# A nanobody against a putative pre-16S rRNA nuclease

A phenylalanine in a loop was the landmark of this site on a putative pre-16S rRNA nuclease from Bacillota. The starting nanobody gathered framework and CDR2 residues around its ring, while CDR3 reached a neighboring helix. Every structure and binding effect described here was computed, and none was measured.

Target sequence: MSRVMGVDFGDVRTGIALSDPSGFLASTLCTITETDMKKVAAQVAALAAQHAVSAIVIGYPKNMNNTLGPRVEKTLAFRDELAGLTGCELVLRDERCTTISATRQLNDTNTRGKKRKAVLDAVAATIILQDYLDSMAR

Starting nanobody: QVQLQESGGGLVQAGGSLRLSCAASAAIFRTHYMGWYRQAPGKERAAAAAAGGDDTYRAADSVKGRFTISRDNAKNTVYLQMNSLKPEDTAVYYCAARPPGGLGLLYWGQGTQVTVSS

Modelled complex:
């Protein structure tokens, strides 16, 4: 398995994570501060090429009532823009059905939650990517 | 403060075997997913074998079938059994403790050298 990238696309900040070369361990690479979706996609494609990434996992935030909200529509538009810029496999990962919520819940019960909440936004891409990598272990 | 301590490295002929050990503090061993990573000269550190959150084990494709990870919960220790060693397995091997879901501190050992002569 080659290196995989995780992306948490956002209106102002987009988180980027990378795996190790064997595709086991996710870590945070950087955060792109940019509101222009085309510029974000160009930077993501450049990073994917720089790190020889074969797949990009993008968090897919469906609404709790299964409707396509504005954030889902923006994420799909971002994915489509990115598809024109890279040959990487693009994977949408449904965040509602992941271990992300369960992991936060477990961590909050074991730690005074205010300190742990302060780091969650910085690592969202890592959580998405690590969850994807762990699902492939089977 | 040392959280993870590797041992068992050394020089071995191709085709031989080694067992690496990683002793962890009880707190880390209880709360983290343990794994083995390696860094060959001139290369990035990459996973060799790791345990998942559900007792599943996986090995990187390059060592699948040759390397096995195991645990001794009474000793707070994980092992890497390395069989059929090849010169390309020469690397510094690191034990790592990964937090569940990617939140929290990732711990690394200091590494142990494994050298496989042809």
């Amino acid at each position: 398995m080659s290196r995989v990238m995780g992306v948490d696309f956002g209106d102002v900040r987009t988180g980027i994570a990378l795996s190790d070369p064997s595709g086991f361990l996710a870590s945070t690479l950087c955060t792109i501060t940019e509101t222009d979706m085309k510029k974000v996609a160009a930077q993501v494609a450049a990073l994917a090429a720089q790190h020889a990434v074969s797949a990009i996992v993008i968090g897919y935030p469906k609404n709790m009532n299964n409707t396509l909200g504005p954030r889902v529509e923006k994420t799909l538009a971002f994915r489509d823009e990115l598809a024109g810029l890279t040959g990487c496999e693009l994977v949408l990962r449904d965040e509602r059905c992941t271990t992300i919520s369960a992991t936060r819940q477990l961590n909050d019960t074991n730690t005074r939650g205010k300190k742990r909440k302060a780091v969650l936004d910085a690592v969202a891409a890592t959580i998405i990517l690590q969850d994807y990598l762990d699902s492939m272990a089977r | 403060q040392v959280q993870l301590q590797e041992s068992g490295g050394g020089l071995v002929q191709a085709g031989g075997s080694l067992r690496l050990s990683c002793a962890a503090s009880a707190a880390i061993f209880r709360t983290h997913y343990m794994g083995w990573y390696r860094q060959a000269p001139g290369k990035e550190r990459a996973a060799a074998a790791a345990a998942g959150g559900d007792d599943t084990y996986r090995a990187a494709d390059s060592v699948k079938g040759r390397f096995t990870i195991s645990r001794d919960n009474a000793k707070n220790t994980v092992y890497l059994q390395m069989n059929s060693l090849k010169p390309e397995d020469t690397a510094v091997y690191y034990c790592a403790a990964r937090p569940p879901g990617g939140l929290g501190l990732l711990y690394w050992g200091q590494g142990t050298q494994v050298t496989v002569s042809s």

Numbering runs sequentially along each chain and follows no antibody scheme. All swaps were made in the binder, each round starting from the running best.

## Round 1: Tyr57 to Pro, Gly101 to Asp, Leu105 to Glu

This variant's affinity was estimated to be far lower than that of the running best, and it had no reliable pose. Tyr57 in CDR2 and Leu105 in CDR3 had made no steady target contact, while CDR3's Gly101 had grazed the target's Ile127. The proline or the new acids may have disturbed the loops, but their effects could not be separated.

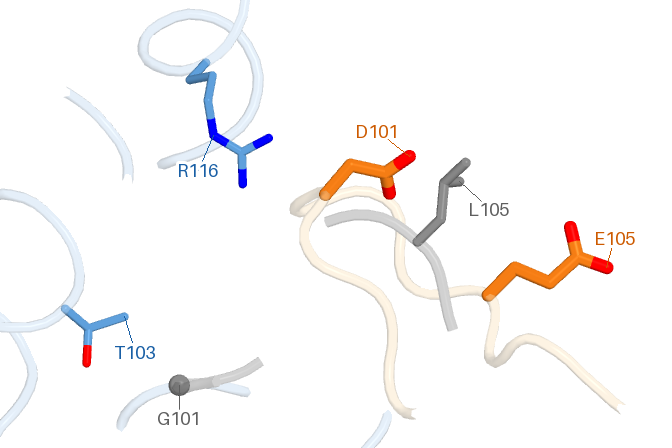
Gly101 to Asp and Leu105 to Glu on the earlier pose near target Thr103 and Arg116, with old side chains gray, new ones orange and target residues blue. The close-ups each come from a single predicted structure, whose polar contacts are dashed; only those that persist from model to model count as bonds in the text.

## Round 2: Arg58 to Lys

Set against the running best, the Lys58 variant was a much weaker predicted binder. Arg58, in CDR2, had hydrogen-bonded to the backbone of target Gly23 and packed against Phe24 and Ala137. Lysine kept the charge but yielded no dependable pose, suggesting that arginine's reach and flat guanidinium group mattered.

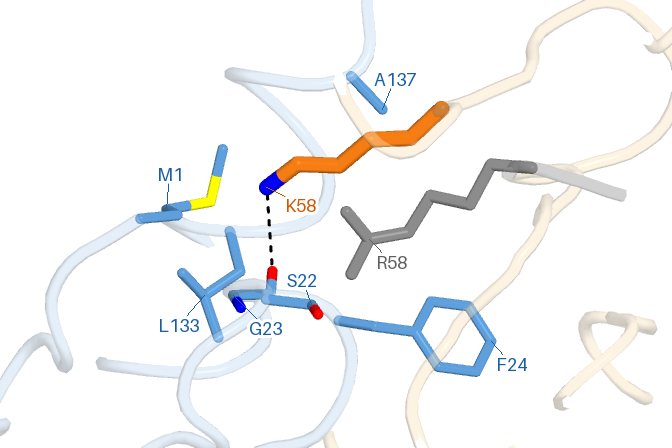
Arg58 to Lys, with target Gly23, Phe24 and Ala137.

## Round 3: Gly104 to Arg

Gly104 to Arg brought a large predicted loss of affinity. This CDR3 glycine had no steady target contact, and the variant could not be placed with confidence, so contacts offered no explanation. The loop may have needed glycine's small size or backbone freedom.

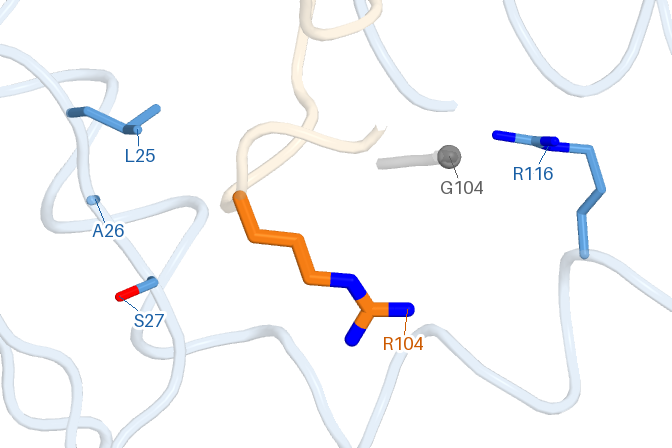
Gly104 to Arg on the earlier pose, with target Leu25, Ala26, Ser27 and Arg116.

## Round 4: Arg58 to Gln

As I read the prediction, Arg58 to Gln was a major loss for binding, leaving the pose uncertain. Glutamine can donate hydrogen bonds, but it is shorter and neutral, and perhaps could not reach target Gly23 while covering Phe24.

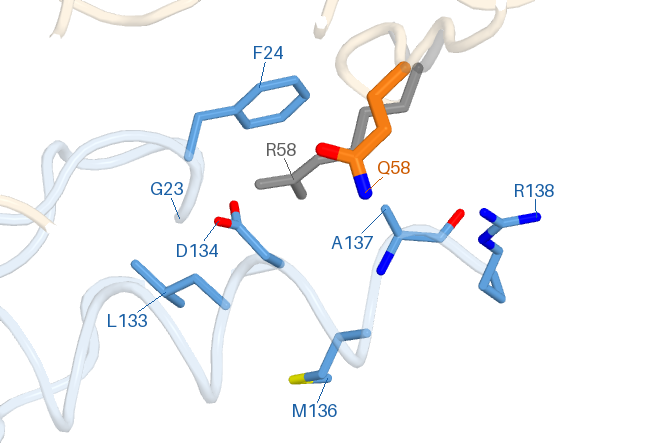
Arg58 to Gln on the earlier pose, with target Gly23, Phe24 and Ala137.

## Round 5: Arg58 to Tyr

The Tyr58 variant's affinity was estimated to be far below that of the running best. An aromatic ring might suit target Phe24, yet no convincing pose emerged. Rigid tyrosine probably could not reproduce arginine's combination of packing and backbone hydrogen bonding.

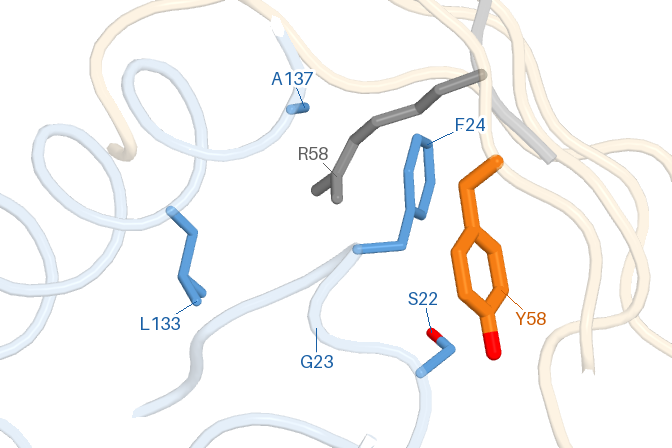
Arg58 to Tyr, with target Gly23, Phe24 and Ala137.

## Round 6: Arg58 to Ser

Beside the running best, the Ser58 variant was modelled as a far weaker binder, with no settled placement. Serine was probably too short to replace arginine against target Gly23, Phe24 and Ala137.

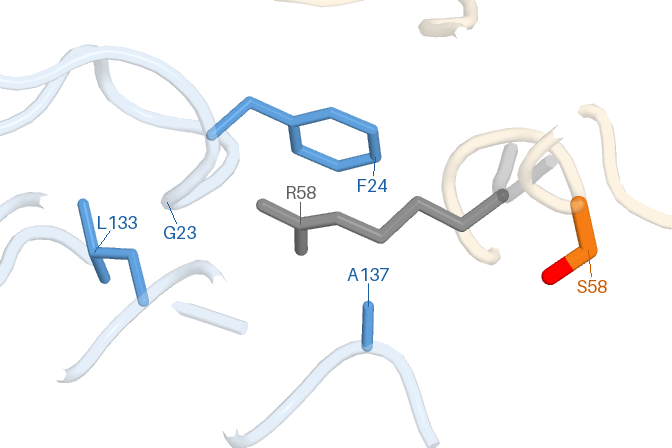
Arg58 to Ser on the earlier pose, with target Gly23, Phe24 and Ala137.

## Round 7: Arg98 to Phe

Arg98 to Phe led to a steep drop in predicted affinity and an unreliable pose. In CDR3, Arg98 had packed against target Leu25 and Gln130 and formed a salt bridge with Asp134. Phenylalanine offered a packing surface but no charge for that acid, a plausible cause of the drop.

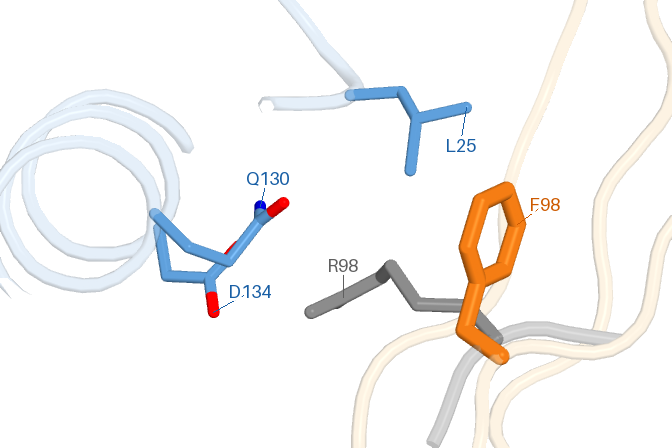
Arg98 to Phe on the earlier pose, with target Leu25, Gln130 and Asp134.

## Round 8: Arg58 to Pro

I took Arg58 to Pro as a heavy predicted loss for binding, since it ranked far lower and lacked a credible pose. Proline has no donor for the hydrogen bond to target Gly23, and may also have strained the CDR2 backbone.

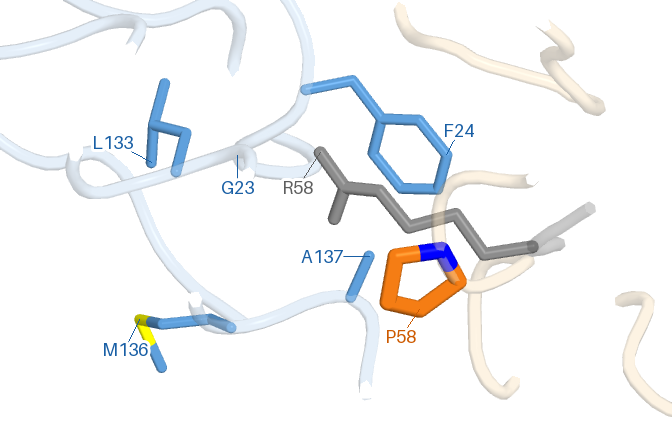
Arg58 to Pro on the earlier pose, with target Gly23, Phe24 and Ala137.

## Round 9: Arg98 to Leu

The Leu98 variant's estimated affinity fell far short of the running best's, and its position on the target was unresolved. Leucine could in principle pack against target Leu25 but, like phenylalanine, could not pair with Asp134. Hydrophobic bulk alone seemed insufficient.

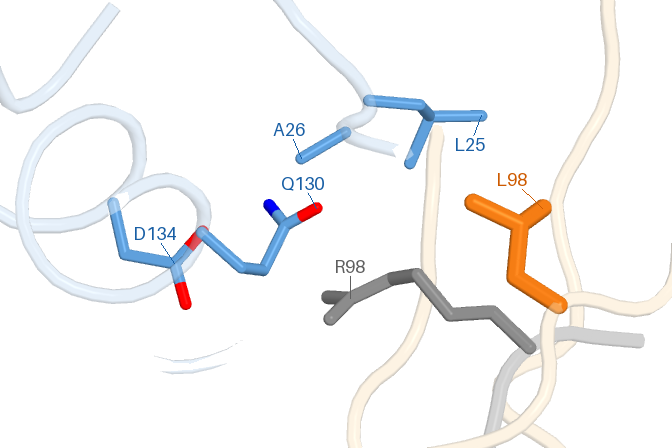
Arg98 to Leu, with target Leu25, Gln130 and Asp134.

## Round 10: Thr56 to Ile, Arg58 to Phe, Leu103 to Ile

Compared with the running best, this variant was a much weaker predicted binder, without a trustworthy pose. Thr56 in CDR2 had made no steady contact, and Leu103 in CDR3 had rested on target Val123 and Ile127. Losing Arg58's hydrogen bond to Gly23 could have been enough, although no swap was isolated here.

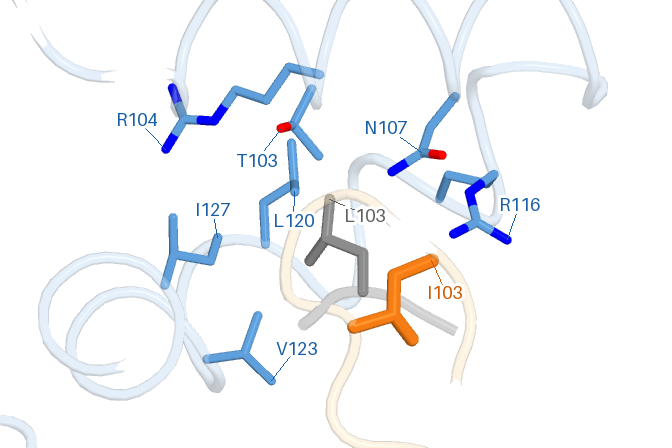
Leu103 to Ile on the earlier pose, with target Val123 and Ile127.

## Round 11: Arg58 to Thr, Pro100 to Gly, Gly101 to Asp

These swaps produced a large computed loss of affinity and no firm pose. In CDR3, Pro100 had lacked a steady contact and Gly101 had only brushed target Ile127. Short threonine probably could not stand in for Arg58, though the CDR3 changes may have contributed.

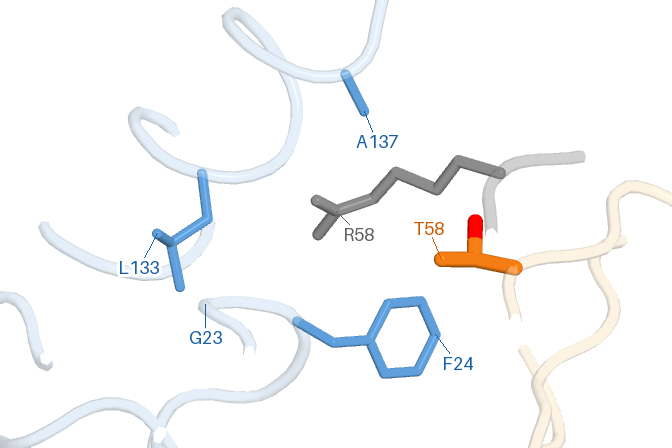
Arg58 to Thr, with target Gly23, Phe24 and Ala137.

## Round 12: Leu103 to Val

The way I saw it, Leu103 to Val was a predicted gain for binding, and it replaced the starting design as the running best. Leucine had packed against target Val123 and Ile127, whereas the smaller valine made no steady contact. The contacts did not explain the gain, but they suggested that this hydrophobic packing was dispensable.

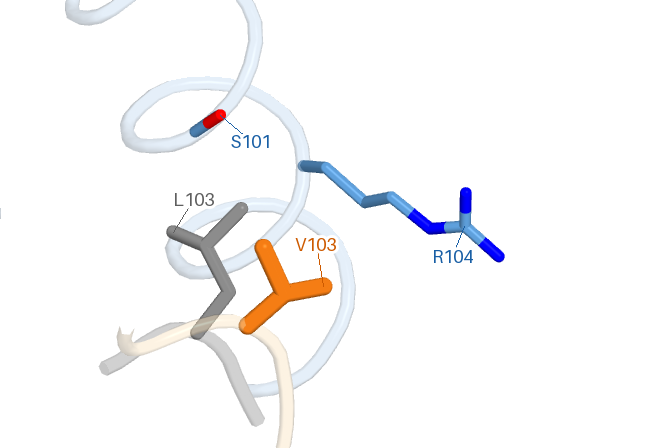
Leu103 to Val, with the old binder laid onto the new pose near target Ser101 and Arg104.

## Round 13: Thr56 to Leu

The Leu56 variant's affinity was estimated to be far lower than that of the new running best, and its pose was doubtful. Thr56 had only lightly touched target Ala137, too little to explain the drop. CDR2 may have preferred a small polar residue here.

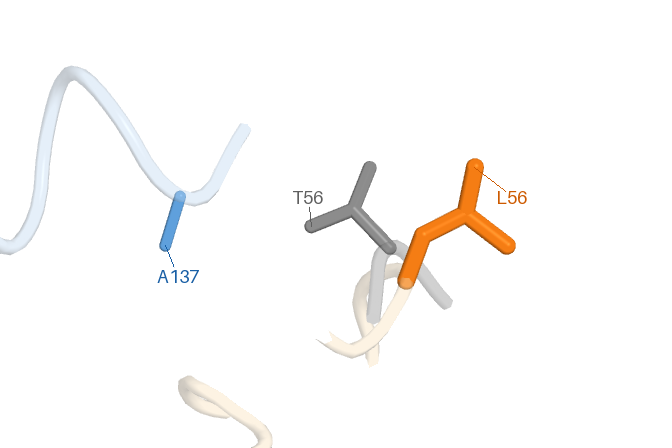
Thr56 to Leu, with target Ala137.

## Round 14: Arg58 to Pro, Ala59 to Leu, Gly101 to Arg

Against the running best, this variant was predicted to bind much more weakly and could not be reliably positioned. Ala59 in CDR2 had skimmed target Phe24, and Gly101 had skimmed Ile127. Proline at 58 had already fared badly alone, probably by giving up arginine's contacts, so little could be learned about the other swaps.

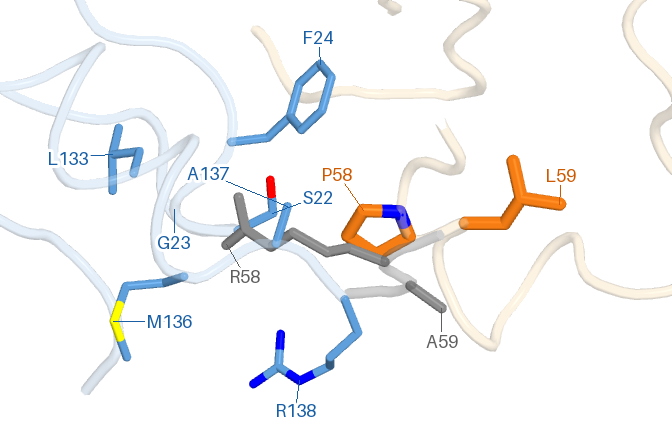
Arg58 to Pro and Ala59 to Leu, with target Gly23, Phe24 and Ala137.

## Round 15: Arg98 to Asn, Gly101 to Pro, Leu106 to Ile

The combination gave a large predicted affinity loss, with no assured pose. It removed Arg98's salt bridge to target Asp134, stiffened the backbone beside Ile127, and reshaped CDR3's Leu106, which had packed on target Leu25. The missing charge was a likely contributor, but the others could not be excluded.

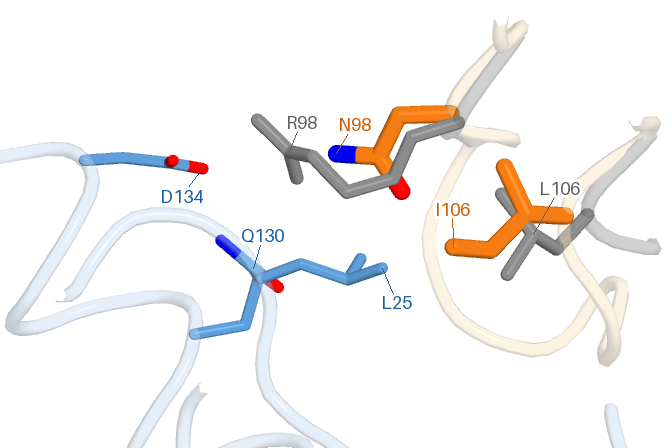
Arg98 to Asn and Leu106 to Ile on the earlier pose, with target Leu25, Gln130 and Asp134.

## Round 16: Arg98 to Gln

To my eye, Arg98 to Gln was a severe predicted loss for binding, again without a secure pose. Glutamine was polar but, like every replacement tried here, uncharged. That pointed to the salt bridge with target Asp134, or to arginine's length, as the requirement.

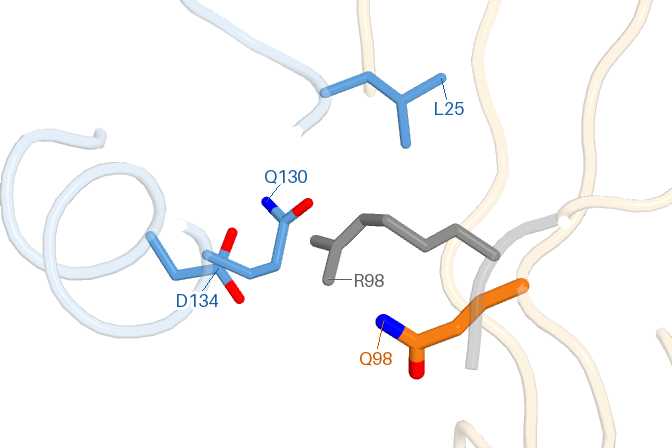
Arg98 to Gln on the earlier pose, with target Leu25, Gln130 and Asp134.

## Round 17: Gly52 to Tyr, Pro99 to Gly, Val103 to Arg

This variant's affinity was estimated to be higher than that of the running best, and all its swaps were kept. None of the old residues had made steady target contact. Tyr52 in CDR2 now packed against target Asp134 and Ala137, and the unchanged Thr56 settled onto Ala137. In CDR3, Gly99 stayed clear of the target and Arg103 just brushed its Gln105. Tyrosine's broad ring against the helix was a plausible source of the gain, but no variant tested it alone.

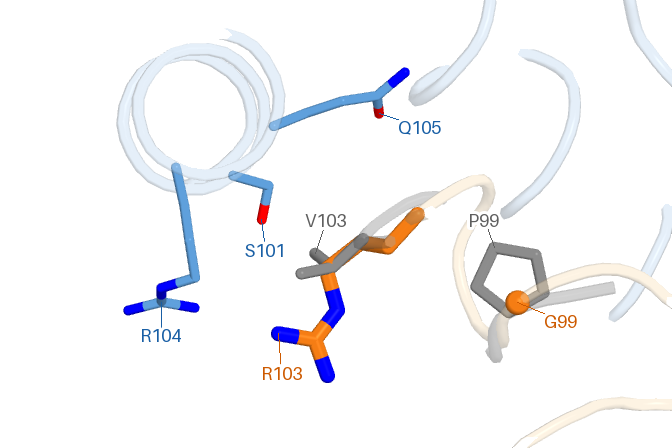
Val103 to Arg and Pro99 to Gly, with target Ser101, Arg104 and Gln105.

## What this target wants from a binder

The round 17 design was the overall best, differing from the start by Gly52 to Tyr, Pro99 to Gly and Leu103 to Arg. It was predicted to bind far better than the starting nanobody, although confidence in its interface was only moderate.

Final nanobody: QVQLQESGGGLVQAGGSLRLSCAASAAIFRTHYMGWYRQAPGKERAAAAAAYGDDTYRAADSVKGRFTISRDNAKNTVYLQMNSLKPEDTAVYYCAARGPGGRGLLYWGQGTQVTVSS

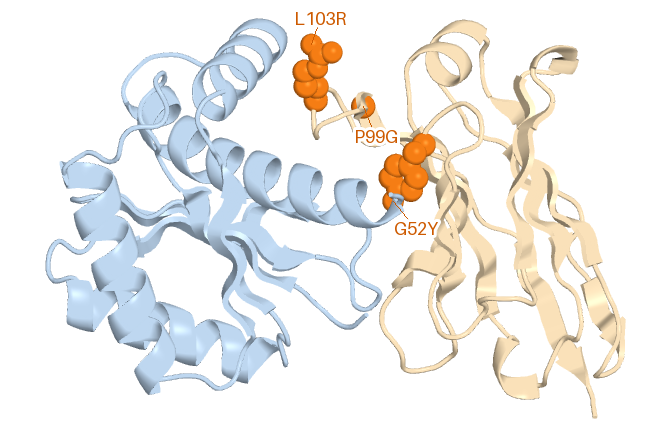
The whole final complex, with the target pale blue, the binder pale orange and side chains that differ from the start as orange spheres.

The predictions favored keeping both central arginines. Binder Arg58 hydrogen-bonded to the target's Gly23 backbone and packed on Phe24, Met136 and Ala137, and even lysine could not replace it. Binder Arg98 paired with Asp134 while lying against Leu25 and Gln130.

Around them, the modelled interface used small binder residues (Ala47, Ala50, Ala60) against target Phe24 and large hydrophobic ones (Tyr37, Leu106, Trp108) against Leu25. Binder Glu44 formed a salt bridge with target Arg3, Asp61 hydrogen-bonded to the Met1 backbone, and Ala47 made backbone hydrogen bonds with Asp20 and Ser22. None of these binder positions was varied alone.

The predictions also favored threonine at binder position 56 and, more tentatively, tyrosine at 52, both beside target Ala137. Position 103 did not need a large hydrophobic side chain. They argued against replacing either central arginine, placing leucine at 56, or exchanging Gly104 for arginine.